The target is a phage tail tube protein, the subunit that builds the tube of a bacteriophage's tail. The site lies across several strands and their neighbouring loops, with a mix of hydrophobic and acidic side chains.

Target sequence: MSLPVEADFALIKLGDGATPTEVFAIACGLQDVNVNRTANSSDRFVRDCAKPGEVPTRKVRVNGKQLDITGSGLIDKTHIDTFEEALGTAKNYKVELYADDGTDAGDLIGTFAGPFVMTAANMAITREGGGTAEVTLANHGPWTWTPAG

Starting minibinder, 93 residues: SRRMVEGMLKSKVQVVTEEEFERNMKKLGVTERKDAFFVLAAVARRRLKRTDAKYVVARIDGRVYIFNRVDGRVVGELMSVERFERLVRELRQ

Modelled complex:
């Protein structure tokens, strides 16, 4: 069981794929963020050859790591095309986590960066163009965590 | 919506100025003013948490943004200034 990162607010920023300098633009603001990091593993029981009379003990082999970021938040109708293009497609993301520090924007805790696939984008848009979304990002390859400061 | 504007007119409101909006755009690394909704939502989340205001309102680039908290979550709407002014007139009759 993974423990979620307790962030007060998150910004999802989506890269434009440009080289040599990729520009990241906000795609979604999340107010309920869950960060799940998992190491998939397999177990075996191994006997110490120097101690053949003792009960074998567990050894854990890590087979892979994954990062899933889920959350709900606010979207703007002008970004619907962005979600349509991003859903199901590997793209570079920056997910910035913020803590409440008593100011309007809050303190940046750090940033997850790397390629992700958006595997869910469930949207409810109002007539006036504001709305809500539930979003899921799954890592597509390695990611980095860059702490603030 | 009419309901959001009606609630706002009857409640304690915090106003986000354009200067405050621009400062927070910079803090969040947002460079495009078309993304105002996300910046204002982040500000509104903090203001609704930290003050006794029931609504947060901003007027940016010909649009009015209104935020409140429903069931512990920030919700927000945006509309043109023209639609906002029409709703206010109707509600004052």
């Amino acid at each position: 069981m993974s423990l979620p990162v307790e962030a007060d607010f998150a910004l999802i920023k989506l890269g434009d794929g440009a080289t040599p300098t990729e520009v990241f633009a906000i795609a979604c603001g999340l107010q309920d963020v869950n960060v799940n990091r998992t190491a998939n593993s397999s177990d075996r029981f191994v006997r110490d050859c120097a101690k053949p009379g003792e009960v074998p003990t567990r050894k854990v082999r890590v087979n892979g790591k994954q990062l899933d970021i889920t959350g709900s938040g606010l979207i703007d109708k002008t970004h619907i095309d962005t979600f349509e293009e991003a859903l199901g497609t590997a793209k570079n993301y920056k997910v910035e986590l913020y803590a409440d520090d008593g100011t309007d924007a809050g303190d940046l805790i750090g940033t997850f960066a790397g390629p992700f696939v958006m595997t869910a984008a469930n949207m409810a848009i109002t007539r006036e163009g504001g709305g809500t979304a539930e979003v899921t990002l799954a890592n597509h390859g390695p990611w980095t965590w860059t702490p603030a400061g | 919506s009419r309901r959001m504007v009606e609630g706002m007119l009857k409640s304690k409101v915090q106003v986000v100025t354009e200067e405050e909006f621009e400062r927070n755009m910079k803090k969040l690394g947002v460079t495009e003013r078309k993304d105002a909704f996300f910046v204002l939502a982040a500000v509104a989340r903090r203001r609704l948490k930290r003050t006794d205001a029931k609504y947060v309102v901003a007027r940016i680039d010909g649009r009015v943004y209104i935020f409140n908290r429903v069931d512990g979550r920030v919700v927000g709407e945006l509309m043109s200034v023209e639609r906002f002014e029409r709703l206010v007139r109707e509600l004052r009759q």

All structures and binding effects described here were predicted by computation, and none was measured.

In the starting model, the binder's third helix lay across the site, running from target Leu74 and Ile26, past Phe9, to the loop carrying Asp100 and Asp104. Helix 2 sat by target Leu11 and Ala105, and strand 4 by target Gln31. Each round made one or more swaps in the best design so far.

Round 1 tried Arg50Tyr, and the predicted change in binding was essentially none. On helix 3, the arginine had formed a salt bridge with target Asp100 and rested against Gly102. The tyrosine lay against both and hydrogen-bonded to Asp100, so one polar contact may have stood in for another. Arg50 stayed.

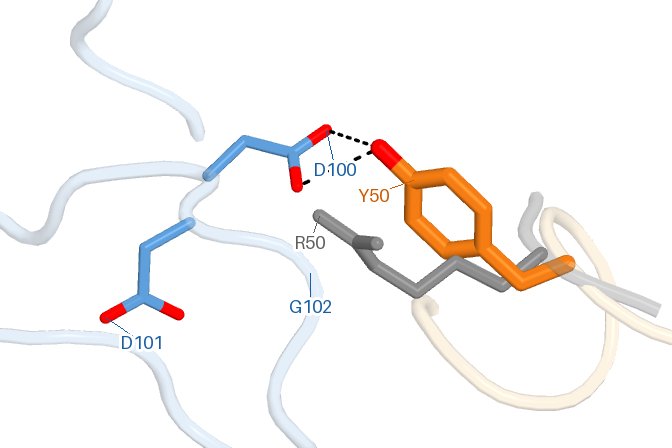
Arg50Tyr beside target Asp100, Asp101 and Gly102, with the old side chain in gray, the new one in orange and target residues in blue. Dashes in these pictures mark polar contacts in a single prediction; the text follows the consensus of the predictions, so the two can differ.

In round 2, the Phe67Met variant showed improved predicted binding. The phenylalanine, on strand 3, had touched target Leu74, whereas the methionine made no lasting target contact. A flexible side chain might fit better within the binder, but the contacts don't explain the gain. Met67 was carried forward.

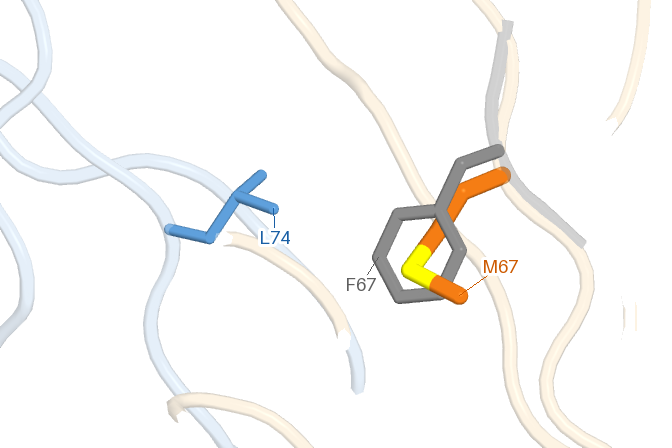
Phe67Met shown with target Leu74.

Round 3's Arg83Phe was a probable wash in the predictions. In this design, neither the arginine nor the phenylalanine at this helix 4 position held on to the target, so there was presumably little to gain or lose. The swap was not kept.

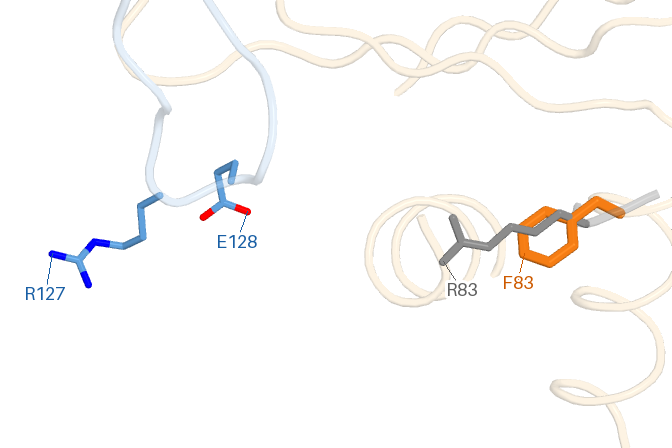
Arg83Phe shown with target Arg127 and Glu128.

With Glu77Trp in round 4, predicted affinity was about unaltered. The glutamate on strand 4 had only grazed target Glu128, and the tryptophan settled against it. Replacing a like charge with a broad ring sounds helpful, but this contact apparently counted for little. Glu77 stayed.

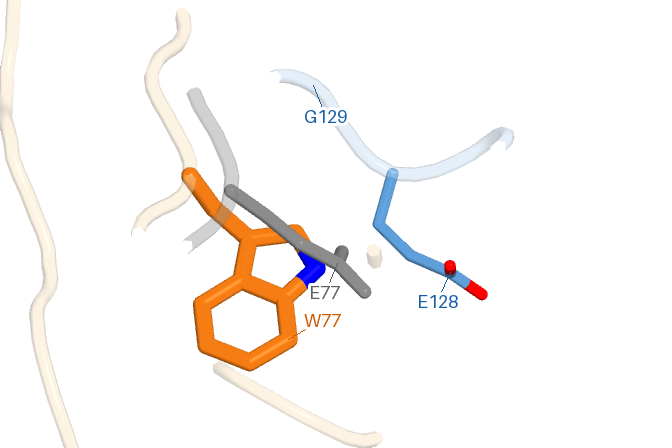
Glu77Trp near target Glu128 and Gly129.

The binder with Arg83Glu, in round 5, was predicted to be comparable to the best design so far. The glutamate, like the arginine, had no stable partner on the target, which may be why even a charge reversal went unnoticed. The swap was set aside.

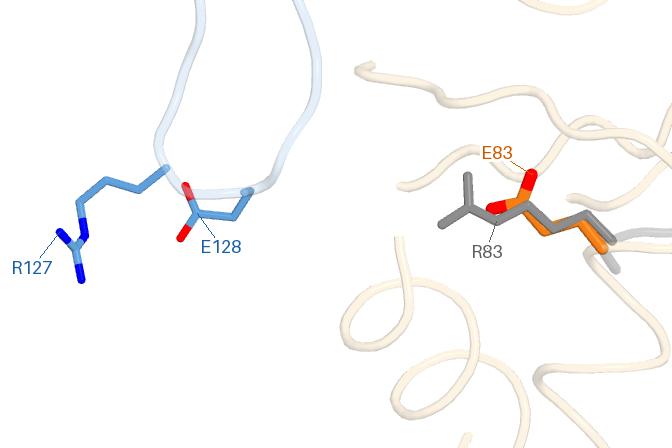
Arg83Glu shown with target Arg127 and Glu128.

Round 6 tried Arg45Phe, and predicted binding increased. On helix 3, the arginine had made a salt bridge and a backbone hydrogen bond with target Asp8, while lying against Asp8 and Gln31. The phenylalanine gave up the polar bonds, kept both neighbours and added target Phe9. Meanwhile, binder Lys49 moved its salt bridge from target Asp100 to Asp8, and binder Arg73 and Val74 picked up contacts with target Gln31 and Leu74, respectively. Plausibly, the ring suited the aromatic surface of Phe9 while the lysine looked after the charge. Phe45 joined Met67 in the design.

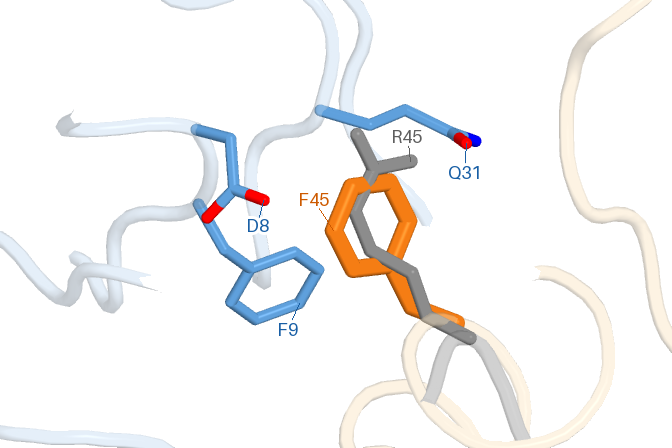
Arg45Phe among target Asp8, Phe9 and Gln31.

In round 7, the Arg46Gln variant showed sharply reduced predicted binding. This helix 3 arginine had paired with target Asp8 and lain against Asp100 and Asp104. The glutamine still touched the latter two, plus Ala105, but could not form a salt bridge. With three aspartates around it, the position probably needs a positive charge. Arg46 stayed.

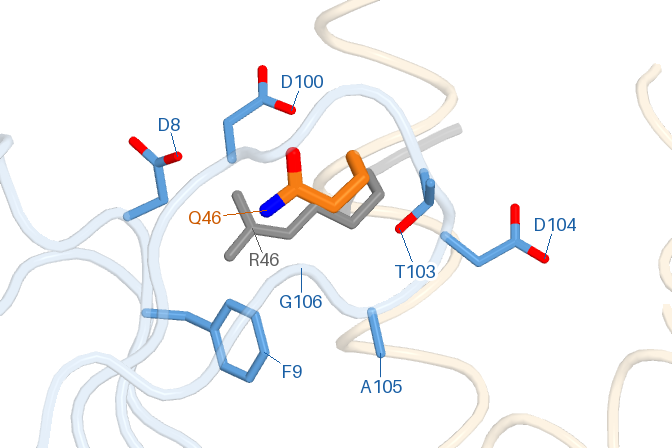
Arg46Gln with nearby target residues, including Asp8, Asp100, Asp104 and Ala105.

Round 8's Leu78Met was computed to be a probable wash. The leucine on strand 4 had only brushed target Glu128, and the methionine had an equally faint contact with Asp76. Trading one marginal contact for another seemed to matter little, and the leucine was retained.

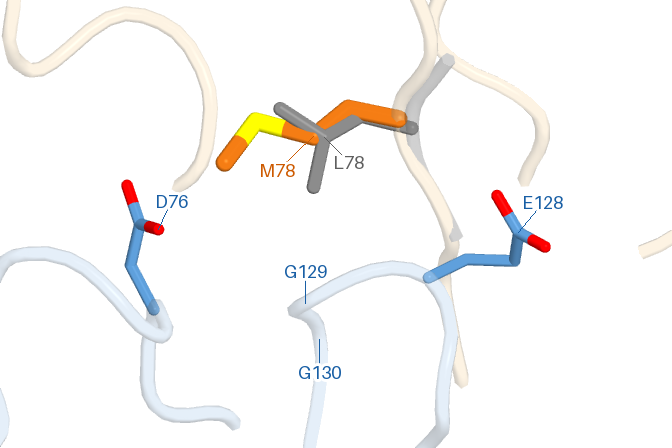
Leu78Met near target Asp76, Glu128, Gly129 and Gly130.

With Arg47His in round 9, predicted affinity was badly compromised. The arginine had reached from helix 3 to form a salt bridge with target Asp104. Histidine, shorter and mostly neutral, made no sustained contact. Binder Val43 also came off Asp104, and binder Arg46 lost its bridge to target Asp8. New salt bridges from binder Arg23 and Lys27 apparently could not compensate. The swap was dropped.

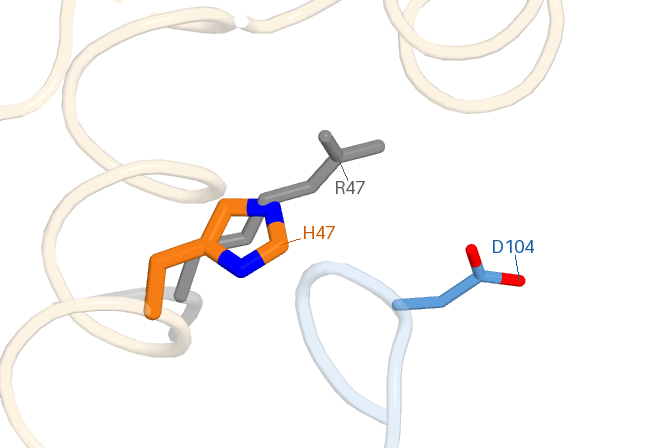
Arg47His shown with target Asp104.

The binder with Leu28Glu, in round 10, was predicted to be far weaker than the best design so far. On helix 2, the leucine had nestled against target Leu11, Tyr98 and Ala105. The glutamate kept the backbone hydrogen bond to target Lys13 and still touched Leu11 and Ala105, but lost Tyr98. The likely cost was putting a carboxylate, which prefers water, on a hydrophobic patch. Leu28 stayed.

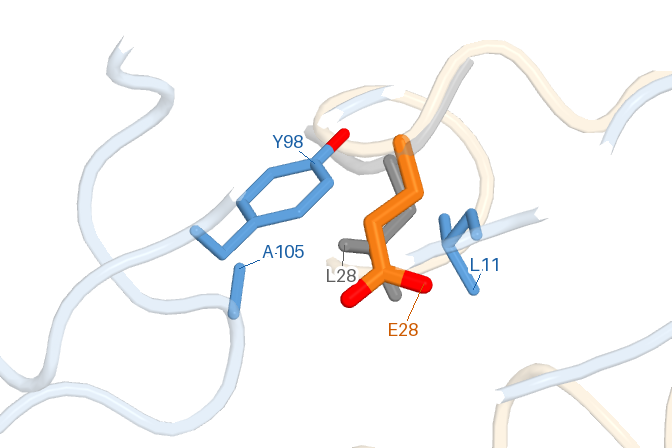
Leu28Glu among target Leu11, Tyr98 and Ala105.

Round 11 tried Arg47Ile, and predicted binding decreased. Like histidine, isoleucine lost the salt bridge to target Asp104 and found no other partner, while binder Arg23 took up that aspartate. Both results suggest that the charge pair from position 47 matters. The penalty was less severe here, perhaps because binder Arg46 kept its bridge to target Asp8. Arg47 stayed.

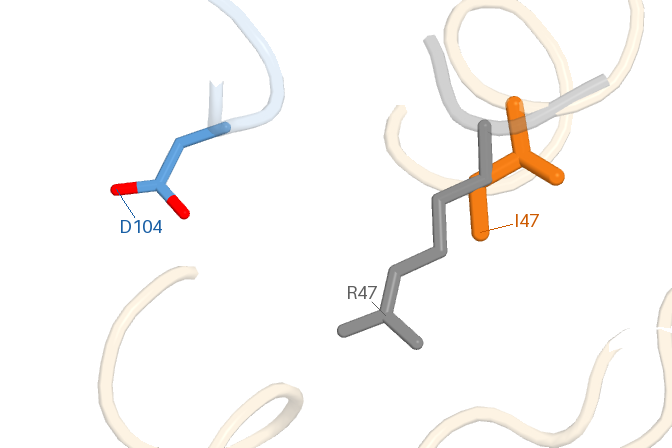
Arg47Ile shown with target Asp104.

In round 12, the Arg47Ile/Arg83Glu variant showed reduced predicted binding. Position 47 again lost target Asp104. In the model of the best design so far, binder Arg83 now had a salt bridge with target Glu128, and that went too. Since Arg47Ile alone had also been a setback, it could account for the result. Neither swap was kept from this round.

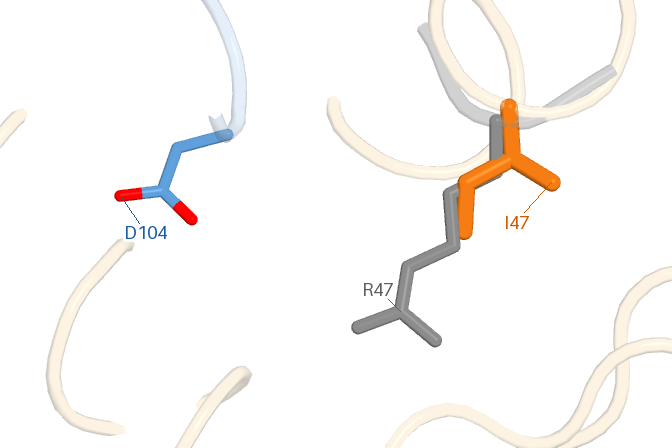
The Arg47Ile swap of this pair, shown with target Asp104.

Round 13's Arg50Lys/Leu78Phe came out of the predictions as a large impairment. Binder Arg50 had rested on target Gly102, and the lysine instead paired with Asp100. The phenylalanine lost the leucine's faint contact with target Glu128 and gained nothing stable. The whole binder shifted, and its Leu28 and Gly29 lost their backbone hydrogen bonds to target Lys13. That shift may have outweighed the new salt bridge, but it can't be pinned on either swap alone. Both were dropped.

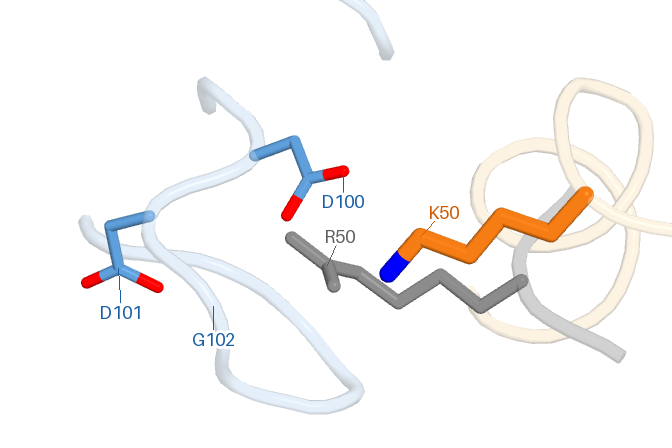
Arg50Lys beside target Asp100, Asp101 and Gly102.

With Arg83Tyr in round 14, predicted affinity was compromised. The tyrosine gave up the salt bridge to target Glu128 without replacing it, and binder Arg73 came away from target Gln31. The bridge may have contributed, as it had been absent when swaps here were neutral, but such an intermittent contact is an uncertain explanation. The tyrosine was not kept.

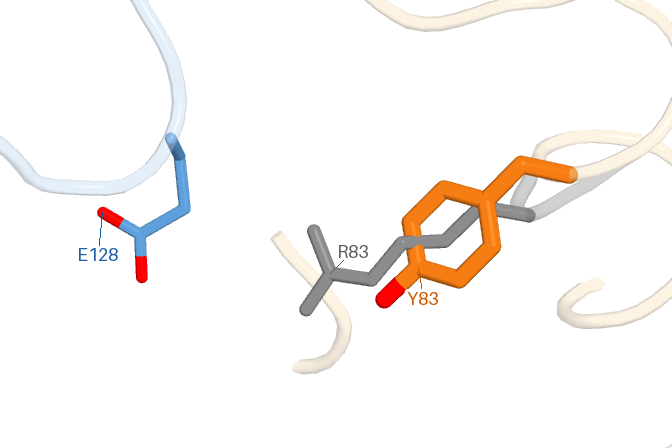
Arg83Tyr shown with target Glu128.

The binder with Leu78Tyr/Arg83Glu, in round 15, was predicted to be stronger than the best design so far. Where the leucine had hardly reached the target, the tyrosine hydrogen-bonded to target Asp76 and lay against Asp76 and Gly129. Binder Phe38 also regained contact with Asp76, while position 83 lost its bridge to target Glu128. Tyrosine offers both a ring and a hydrogen-bond donor, a plausible match for an aspartate beside a glycine-rich loop. It was never tried alone, though, so the gain belongs to the pair. Both swaps were carried forward.

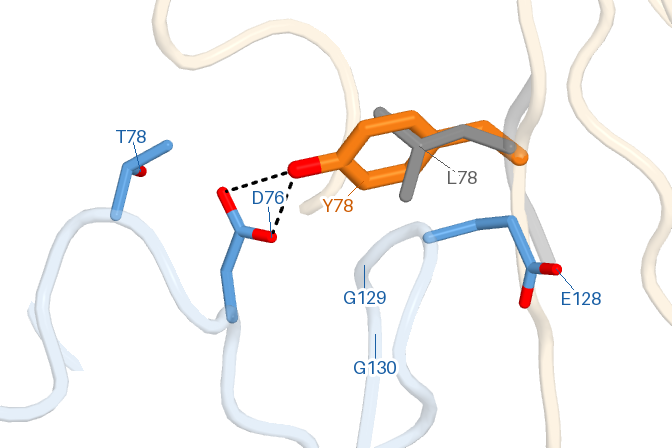
Leu78Tyr near target Asp76, Thr78, Glu128, Gly129 and Gly130.

Round 16 tried Asn24Ile/Phe38Met, with essentially no change in predicted binding. On helix 2, the asparagine's hydrogen bonds to target Asp104 and the Ala105 backbone gave way to isoleucine packing against the same residues. On helix 3, the methionine kept target Ile26, Cys28, Ile75 and Asp76, lost Ala27 and His79, and added Leu74. Both swaps may have been tolerated, or their effects may have cancelled. Neither was kept.

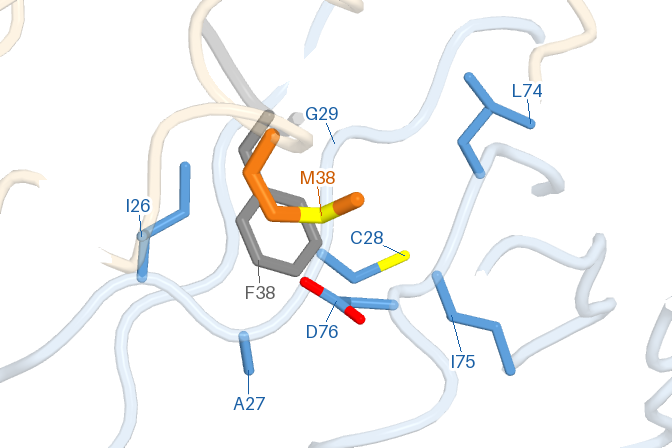
Phe38Met with nearby target residues, including Ile26, Cys28, Leu74, Ile75 and Asp76.

In round 17, the Phe37Trp/Arg73Ala variant showed reduced predicted binding. The tryptophan on helix 3 kept the phenylalanine's contacts with target Leu74, Ile75 and Asp76, but lost Gly130. On strand 4, the arginine had formed salt bridges with target Asp32 and Glu134 and a hydrogen bond with Ser72, whereas the alanine merely skimmed Gln31. The backbone hydrogen bonds to target Lys13 also disappeared. Losing the arginine's network is a reasonable suspect, but the bulkier ring could have contributed too. Both swaps were dropped.

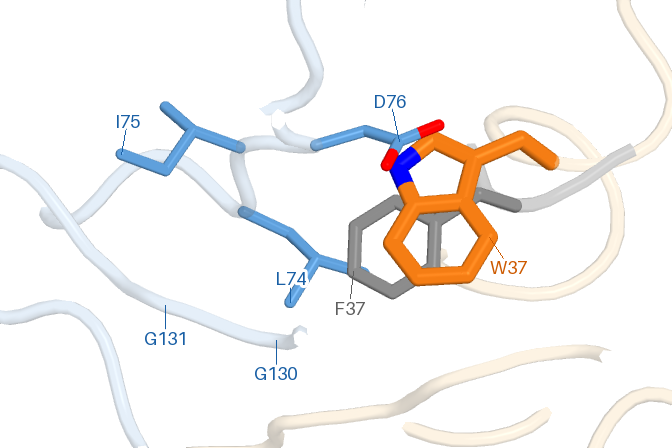
Phe37Trp beside target Leu74, Ile75, Asp76, Gly130 and Gly131.

The best design overall was the one from round 15, carrying Arg45Phe/Phe67Met/Leu78Tyr/Arg83Glu. It was predicted to bind far better than the start, and its interface was modelled with confidence.

Final sequence: SRRMVEGMLKSKVQVVTEEEFERNMKKLGVTERKDAFFVLAAVAFRRLKRTDAKYVVARIDGRVYIMNRVDGRVVGEYMSVEEFERLVRELRQ

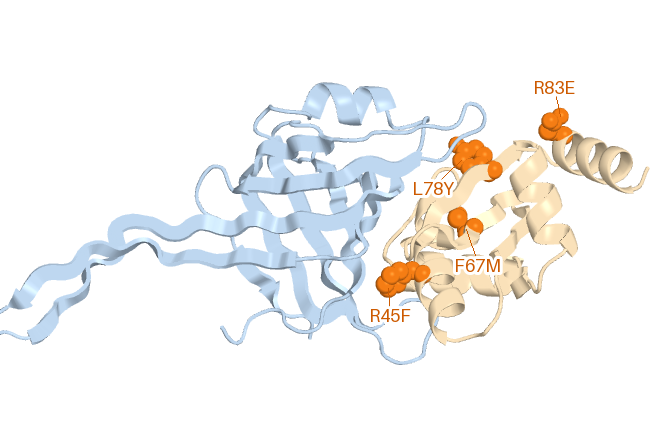
The final complex, with the target in pale blue, the binder in pale orange and the side chains that differ from the start as orange spheres.

For this target, the predictions favor a hydrophobic centre with positive charges facing the surrounding acids. On the binder, that means leucine at 28 against target Leu11 and Tyr98, and phenylalanine at 45 against Phe9. Binder Phe37 and Phe38 cover the target surface around Leu74, Ile75 and Ile26, though neither was varied alone. The clearest charge preferences are arginine at 46 and 47, facing target Asp8 and Asp104. Binder Arg73, by target Asp32 and Glu134, also looks worth keeping, on the evidence of one paired swap.

The predictions also favor methionine over phenylalanine at 67, and tyrosine at 78, reaching target Asp76, together with glutamate at 83. They argue against an acid at 28, neutral replacements at 46 or 47, tyrosine at 83, and combinations that pull the backbone of binder residues 28 and 29 away from target Lys13.